Minibinder variants against a bacterial nucleotidyltransferase domain

The target is a bacterial protein containing a polymerase beta nucleotidyltransferase domain.

Target sequence: MTDLNKLIEELNSELKKLYPDYNGVYFHGSRLKEKAQDDSDYDLVFIFNREIDWRFEEEIWRIVYNYDLKYNIIIDARIYSTTKIKSPLTPFKESVLSKSKYYAA

The starting binder is a 68-residue minibinder: NDEDEEDKEEEFSRKVQKKIKRIAKKKGLLGSDKVILIMLAIRRYMRENKLYDESVIEIAMELVESLA

A model of the two together, with the target as the first chain:
Amino acid sequence: MTDLNKLIEELNSELKKLYPDYNGVYFHGSRLKEKAQDDSDYDLVFIFNREIDWRFEEEIWRIVYNYDLKYNIIIDARIYSTTKIKSPLTPFKESVLSKSKYYAA
Amino acid sequence: NDEDEEDKEEEFSRKVQKKIKRIAKKKGLLGSDKVILIMLAIRRYMRENKLYDESVIEIAMELVESLA
């Protein structure tokens, strides 16, 4: 059983140390914890105050991948800037902003 | 219009990455450097060739399945 609060605390701590403009992460999850199976996905949306490009996304994915191993889970990581999470709105972004729990770093 | 295409391409790319991770997890290879390299190489391959369909999934699955 994965301790979400511990996972998030570790991610926030590492990312804030490496990236001072890191704001936090949304846990976007209608998947409460009934998914203790191999295909348990963790939808995490990481927010930075910078322009997000391909190379930066790969940097973040490399870091996040260590947590896939540590917790034996699959993290579906999305990276947005503080402005891009709000505009242009899509159904996904609306769901993230309205239904996710936000963990400030 | 351009944002719609990028969104679809990134959604497909995340789908492929998740499939790679699921196979790696079943093989006990989650955390392998080779797995992350495959994920990133496949993403670059899709971007460079504008190829976002099942043929990429087949290639990705073959690569991961071939890992020891």
């Amino acid at each position: 059983m994965t301790d979400l609060n511990k996972l998030i605390e570790e991610l926030n701590s590492e990312l804030k140390k490496l990236y001072p403009d890191y704001n936090g992460v949304y846990f976007h999850g209608s998947r409460l914890k009934e998914k203790a199976q191999d295909d348990s996905d963790y939808d995490l949306v990481f927010i930075f105050n910078r322009e997000i490009d391909w190379r930066f996304e790969e940097e973040i994915w490399r870091i996040v991948y260590n947590y896939d191993l540590k917790y034996n889970i699959i993290i579906d990581a999305r990276i947005y800037s503080t402005t891009k999470i709000k505009s242009p709105l899509t159904p996904f972004k609306e769901s993230v902003l309205s239904k996710s729990k936000y963990y400030a770093a | 219009n351009d944002e719609d295409e990028e969104d679809k391409e990134e959604e497909f790319s995340r789908k492929v990455q998740k499939k790679i991770k699921r196979i790696a997890k079943k093989k006990g290879l989650l955390g392998s450097d080779k797995v992350i390299l495959i994920m990133l190489a496949i993403r670059r391959y899709m971007r460079e060739n504008k190829l976002y369909d099942e043929s990429v999934i087949e290639i990705a699955m073959e690569l991961v399945e071939s890992l020891a």

The target site includes a helical face carrying W54, E57, E58, W61, R62, Y65, D68 and L69, strands bearing I74, D76, R78 and Y80, and loop residues such as D41, N72 and T90. The binder meets it with two helices and their connecting loop. All structures here are modelled, and every statement about binding is a prediction from them, not a measurement.

Each variant makes one replacement in the binder and is compared with the parent, the best design so far.

1. V35R is expected to reduce affinity sharply. The valine, in the second helix, rests against target Y65, while the arginine variant yields no reliable model of the complex. A long, charged side chain may be hard to fit beside this ring, but there are no new contacts to check that against.

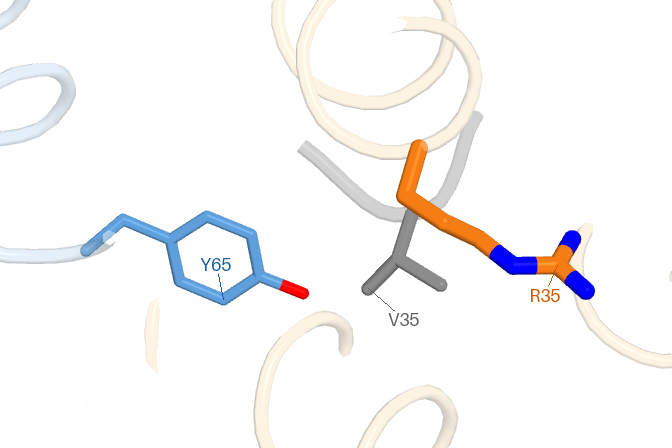
V35R beside target Y65, with the old side chain gray, the new one orange and target residues blue. Each close-up shows one of several predicted models, with close polar atoms joined by dashes; only those that persist from model to model count as bonds in the text.

2. With R14S, predicted affinity increases. The first-helix arginine forms a salt bridge with target D76 but also lies against the positive R78. Serine hydrogen-bonds to both, and binder Q17 gains contacts with target W61 and D76. Relief of charge repulsion and crowding plausibly outweighs the lost salt bridge. This variant becomes the parent.

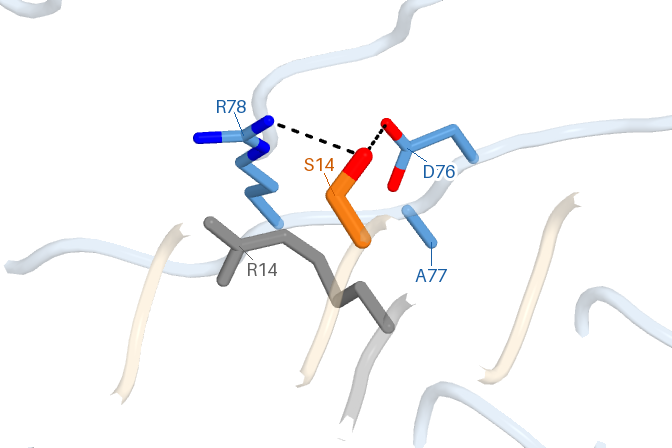
R14S with target D76, A77 and R78.

3. The modelled interface deteriorates greatly with S32A. The loop serine's backbone hydrogen bond to target Y65 gives way to simple packing, and binder K18 loses its salt bridge to target D76. Alanine has the same backbone groups, so the effect is probably indirect, perhaps through the hydroxyl's influence on loop shape.

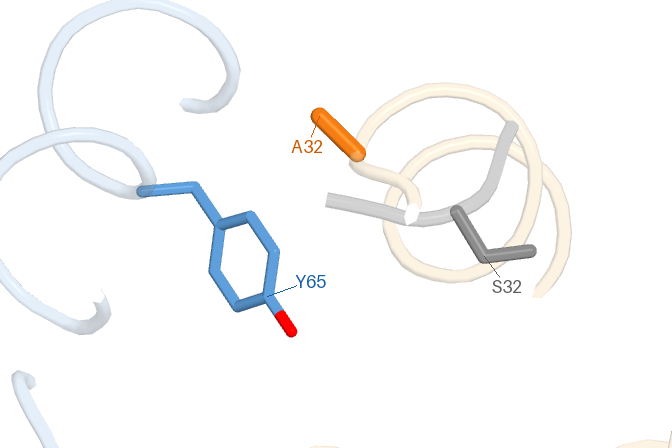
S32A near target Y65, with the old binder laid onto the new pose.

4. K18E leaves predicted affinity about the same. The first-helix lysine pairs with target D43 and D76, whereas glutamate touches S40 and sits near those like charges. Binder K25 picks up a salt bridge to target D41 as binder R22 loses it. Despite the acidic surroundings, this lysine appears dispensable.

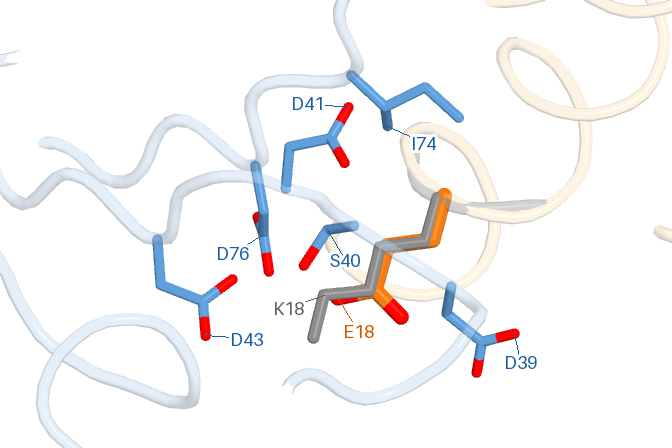
K18E with target D39, S40, D41, D43, I74 and D76.

5. Predicted affinity decreases with E10I. The first-helix glutamate hydrogen-bonds to target Y80, while isoleucine lies against R78 and Y80. Nonpolar contact seems a poor substitute for an acidic group beside an arginine and a tyrosine hydroxyl.

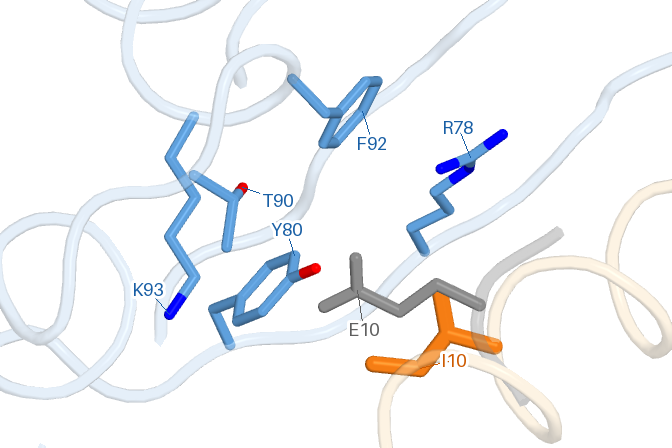
E10I with target R78, Y80, T90, F92 and K93.

6. K18Y makes little difference to the modelled interface. Tyrosine gives up the salt bridges to target D43 and D76 and settles against D39 and S40. The side chain apparently has room to find other neighbours.

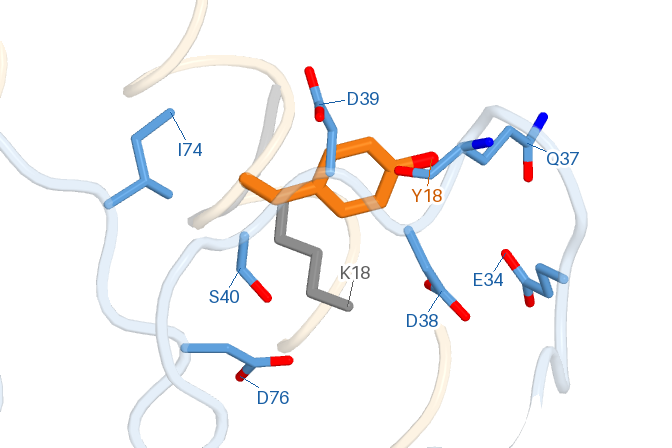
K18Y among target E34, Q37, D38, D39, S40, I74 and D76.

7. G31S is expected to reduce affinity. The loop glycine's backbone hydrogen-bonds to target Y65, but serine only grazes L69, and binder Q17 loses contact with target W61 and D76. Glycine can adopt backbone angles that other residues resist, which may be what this loop needs.

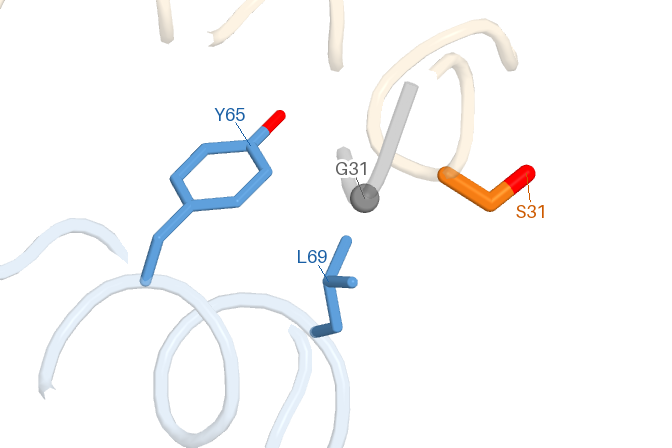
G31S with target Y65 and L69.

8. For D7K, predicted affinity is essentially unchanged. The aspartate, early in the first helix, only brushes target T90, and lysine makes fuller contact with it. Tolerance of the reversal suggests that the sign of this charge matters little in this parent.

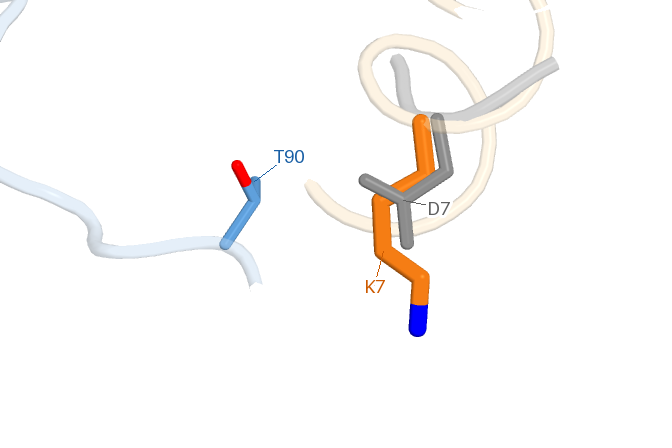
D7K beside target T90.

9. L30F makes the modelled interface deteriorate markedly. The loop leucine sits against target D68 and N72. Phenylalanine keeps these, adds Y65, L69 and I73, and forms a backbone hydrogen bond to Y65, so its own contacts do not explain the result. Binder Q17, K25 and L40 each lose packing, suggesting that the ring disturbs the wider fit.

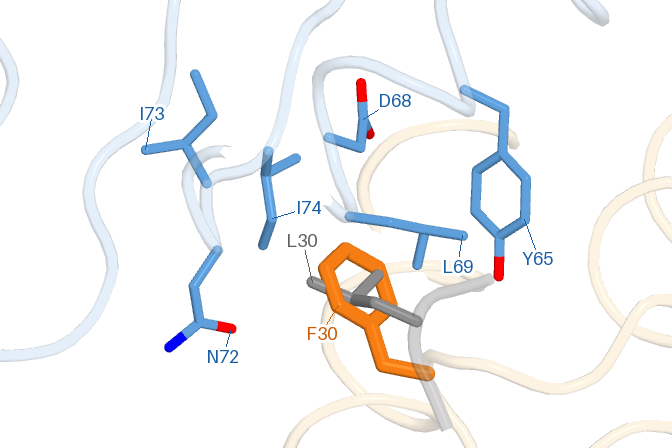
L30F with target Y65, D68, L69, N72, I73 and I74.

10. K18F is expected to have little effect on affinity. Phenylalanine lies against target D38 and D39 in place of the lysine's pairing with D43 and D76. Acidic and aromatic replacements are thus tolerated alike, and the parent retains lysine.

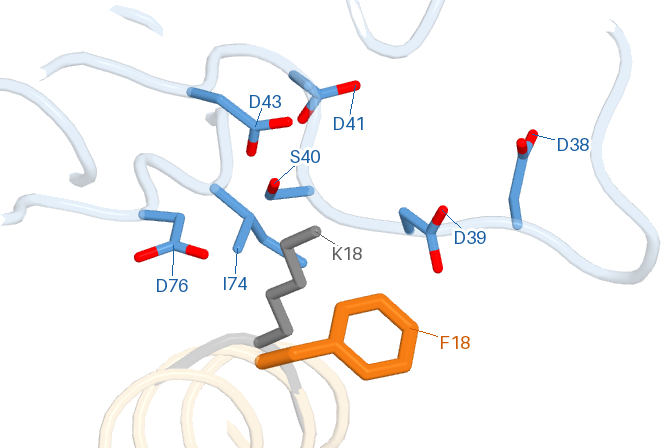
K18F with target D38, D39, S40, D41, D43, I74 and D76.

11. Predicted affinity decreases steeply with L30G. Removing the side chain gives up target D68 and N72 and leaves only a glancing contact with L69. Binder Q17 also comes away from target D76 and A77. Taken with L30F, this suggests that the loop needs a side chain of about leucine's size to seat properly.

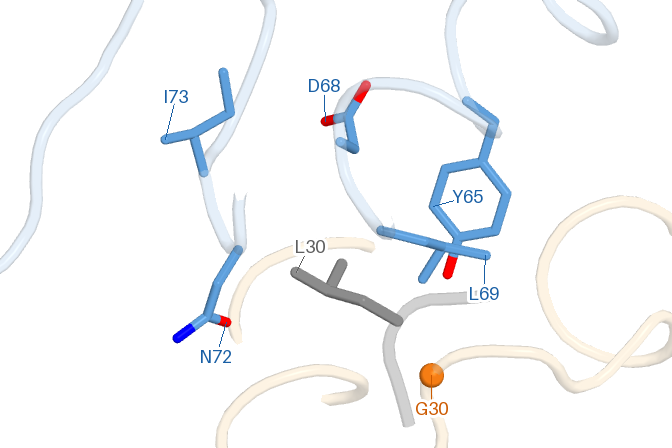
L30G with target Y65, D68, L69, N72 and I73.

12. With E10M, the modelled interface deteriorates. Like isoleucine, methionine trades the hydrogen bond to target Y80 for packing against R78 and Y80. Binder Q17 also loses hydrogen bonds to target D76 and A77. Since a flexible, unbranched chain fares poorly too, lost polarity seems a likelier cause than shape.

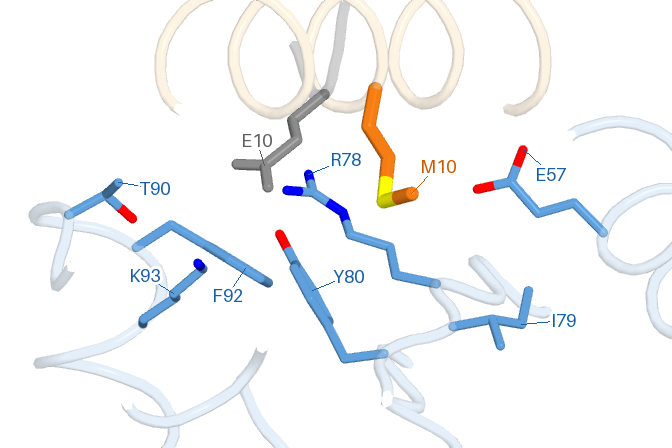
E10M with target E57, R78, I79, Y80, T90, F92 and K93.

13. L40P is expected to reduce affinity severely. The leucine lies across target E58, W61 and R62, and proline reaches only E58. Proline also lacks the backbone NH needed for helical hydrogen bonding, so it probably distorts the second helix as well as covering less surface.

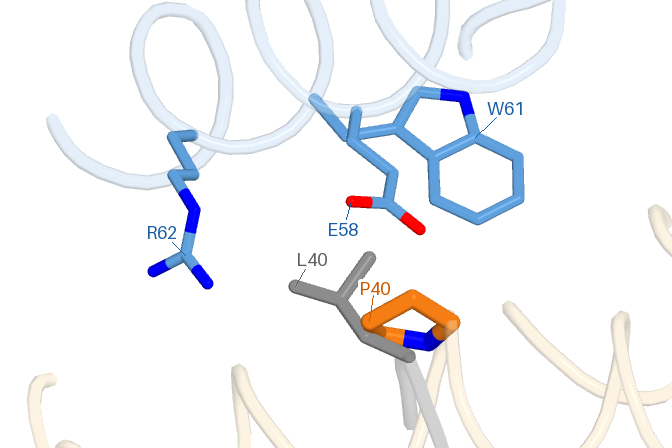
L40P with target E58, W61 and R62.

14. The modelled interface improves with R43Y. The second-helix arginine touches target W61 and forms a salt bridge with E57. Tyrosine contacts both W54 and W61 and hydrogen-bonds to E57. Its ring likely suits the tryptophans while its hydroxyl serves the acid, enough to offset binder Q17 losing its bonds to target D76 and A77. This variant, which also carries R14S, becomes the parent.

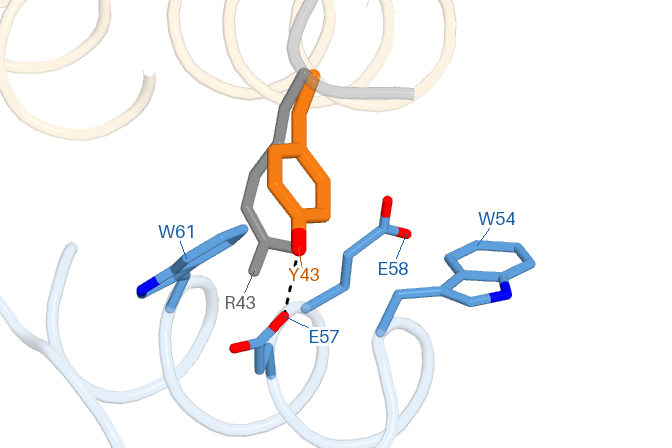
R43Y with target W54, E57, E58 and W61.

15. Predicted affinity decreases with D7M. In this parent the aspartate hydrogen-bonds to target Y80 and T90, whereas methionine merely rests against T90 and P91. Binder Y43 also loses target W54. Given the earlier tolerance of lysine, the position may prefer a polar side chain, though the parents differ.

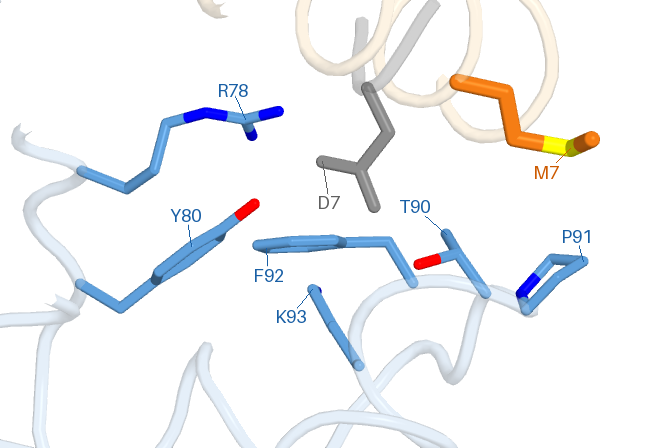
D7M with target R78, Y80, T90, P91, F92 and K93.

16. K25M leaves the modelled interface much as it was. This first-helix lysine touches target N72 and I74 and hydrogen-bonds to the N72 backbone. Methionine loses the bond but keeps the packing and adds I73. The aliphatic part of the lysine may be what counts, and the parent stays.

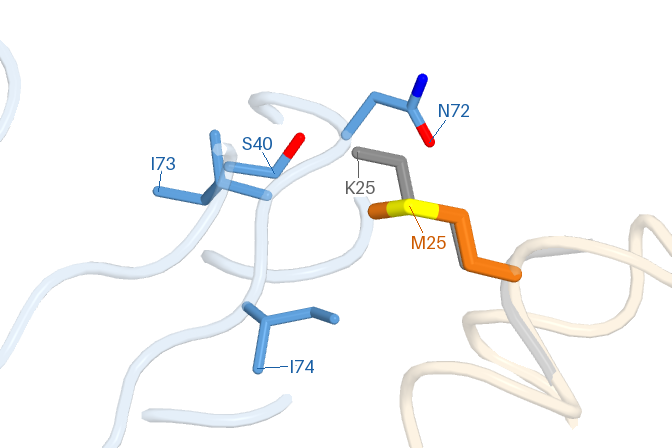
K25M with target S40, N72, I73 and I74.

17. K21R is expected to reduce affinity. At this first-helix position, arginine preserves the salt bridge to target D68, the hydrogen bond to the I75 backbone and the contact with I74. It also leans on target Y65, which loses its hydrogen bond to the binder S32 backbone. The bulkier charged group may be crowding the loop's attachment.

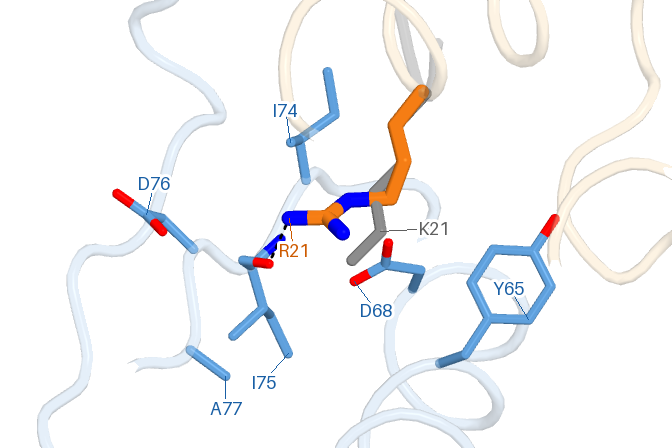
K21R with target Y65, D68, I74, I75, D76 and A77.

18. Predicted affinity holds about steady with I36L. Both isomers lie against target Y65 from the second helix, so the exact branching seems unimportant. The parent keeps isoleucine.

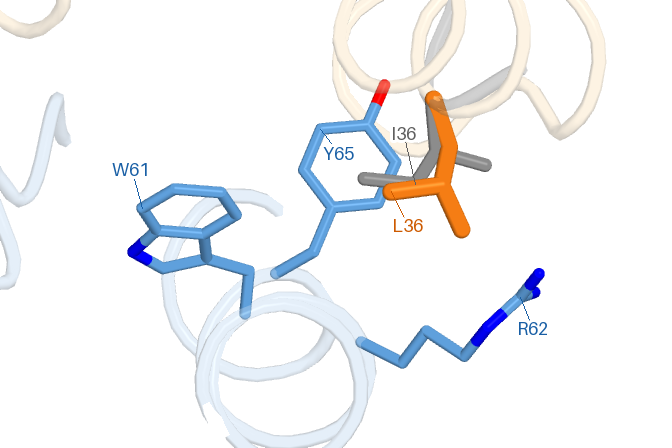
I36L with target W61, R62 and Y65.

19. With E10I, now made in the parent carrying Y43, predicted affinity decreases sharply. Here the glutamate has no bond to target Y80 and sits near the negative E57, and isoleucine again lies against R78 and Y80. Removing a like-charge pair might seem helpful, so these contacts do not explain the loss. The Y80 bond cannot be the whole reason glutamate is preferred, and longer-range attraction to target R78 is one possibility.

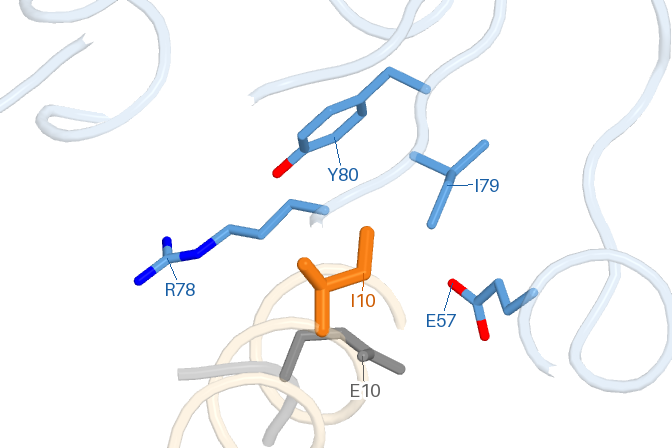
E10I with target E57, R78, I79 and Y80.

The best design overall carries R14S and R43Y. Its interface is modelled with confidence, and its predicted affinity is far higher than that of the starting binder.

Final sequence: NDEDEEDKEEEFSSKVQKKIKRIAKKKGLLGSDKVILIMLAIYRYMRENKLYDESVIEIAMELVESLA

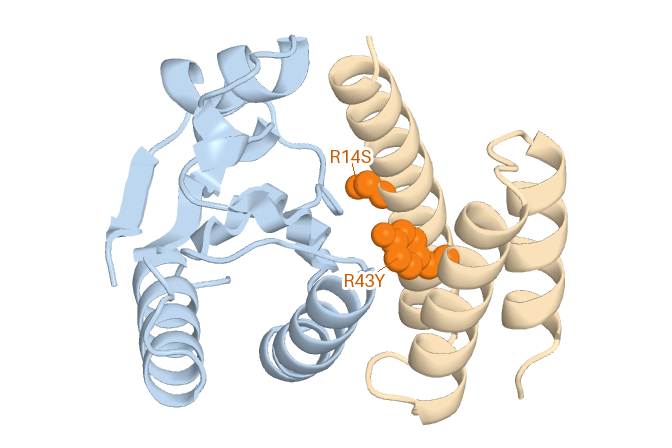
The final complex, with the target pale blue, the binder pale orange and side chains that differ from the start as orange spheres.

On the target's helical face, the predictions favor aromatic and aliphatic partners. Binder Y43 meets target W54 and W61 with a hydroxyl for E57, and binder L40 covers target E58 and R62. Around target Y65 they favor valine at binder position 35 and isoleucine or leucine at 36. Arginine at 35 and proline at 40 are to be avoided.

In the binder loop, the predictions favor keeping L30, G31 and S32. The leucine fits against target D68 and N72, and the backbones of the other two hydrogen-bond to target Y65. Every replacement tried there lowers predicted affinity, even small ones.

Along the first helix, they favor a small polar residue, serine, at position 14 near target D76 and R78, and lysine over arginine at 21 for target D68 and I75. Position 10 is best left as glutamate and position 7 polar, since hydrophobic replacements near target Y80 and T90 add packing yet lower predicted affinity. Position 18 accepts varied side chains, and 25 accepts methionine as well as lysine.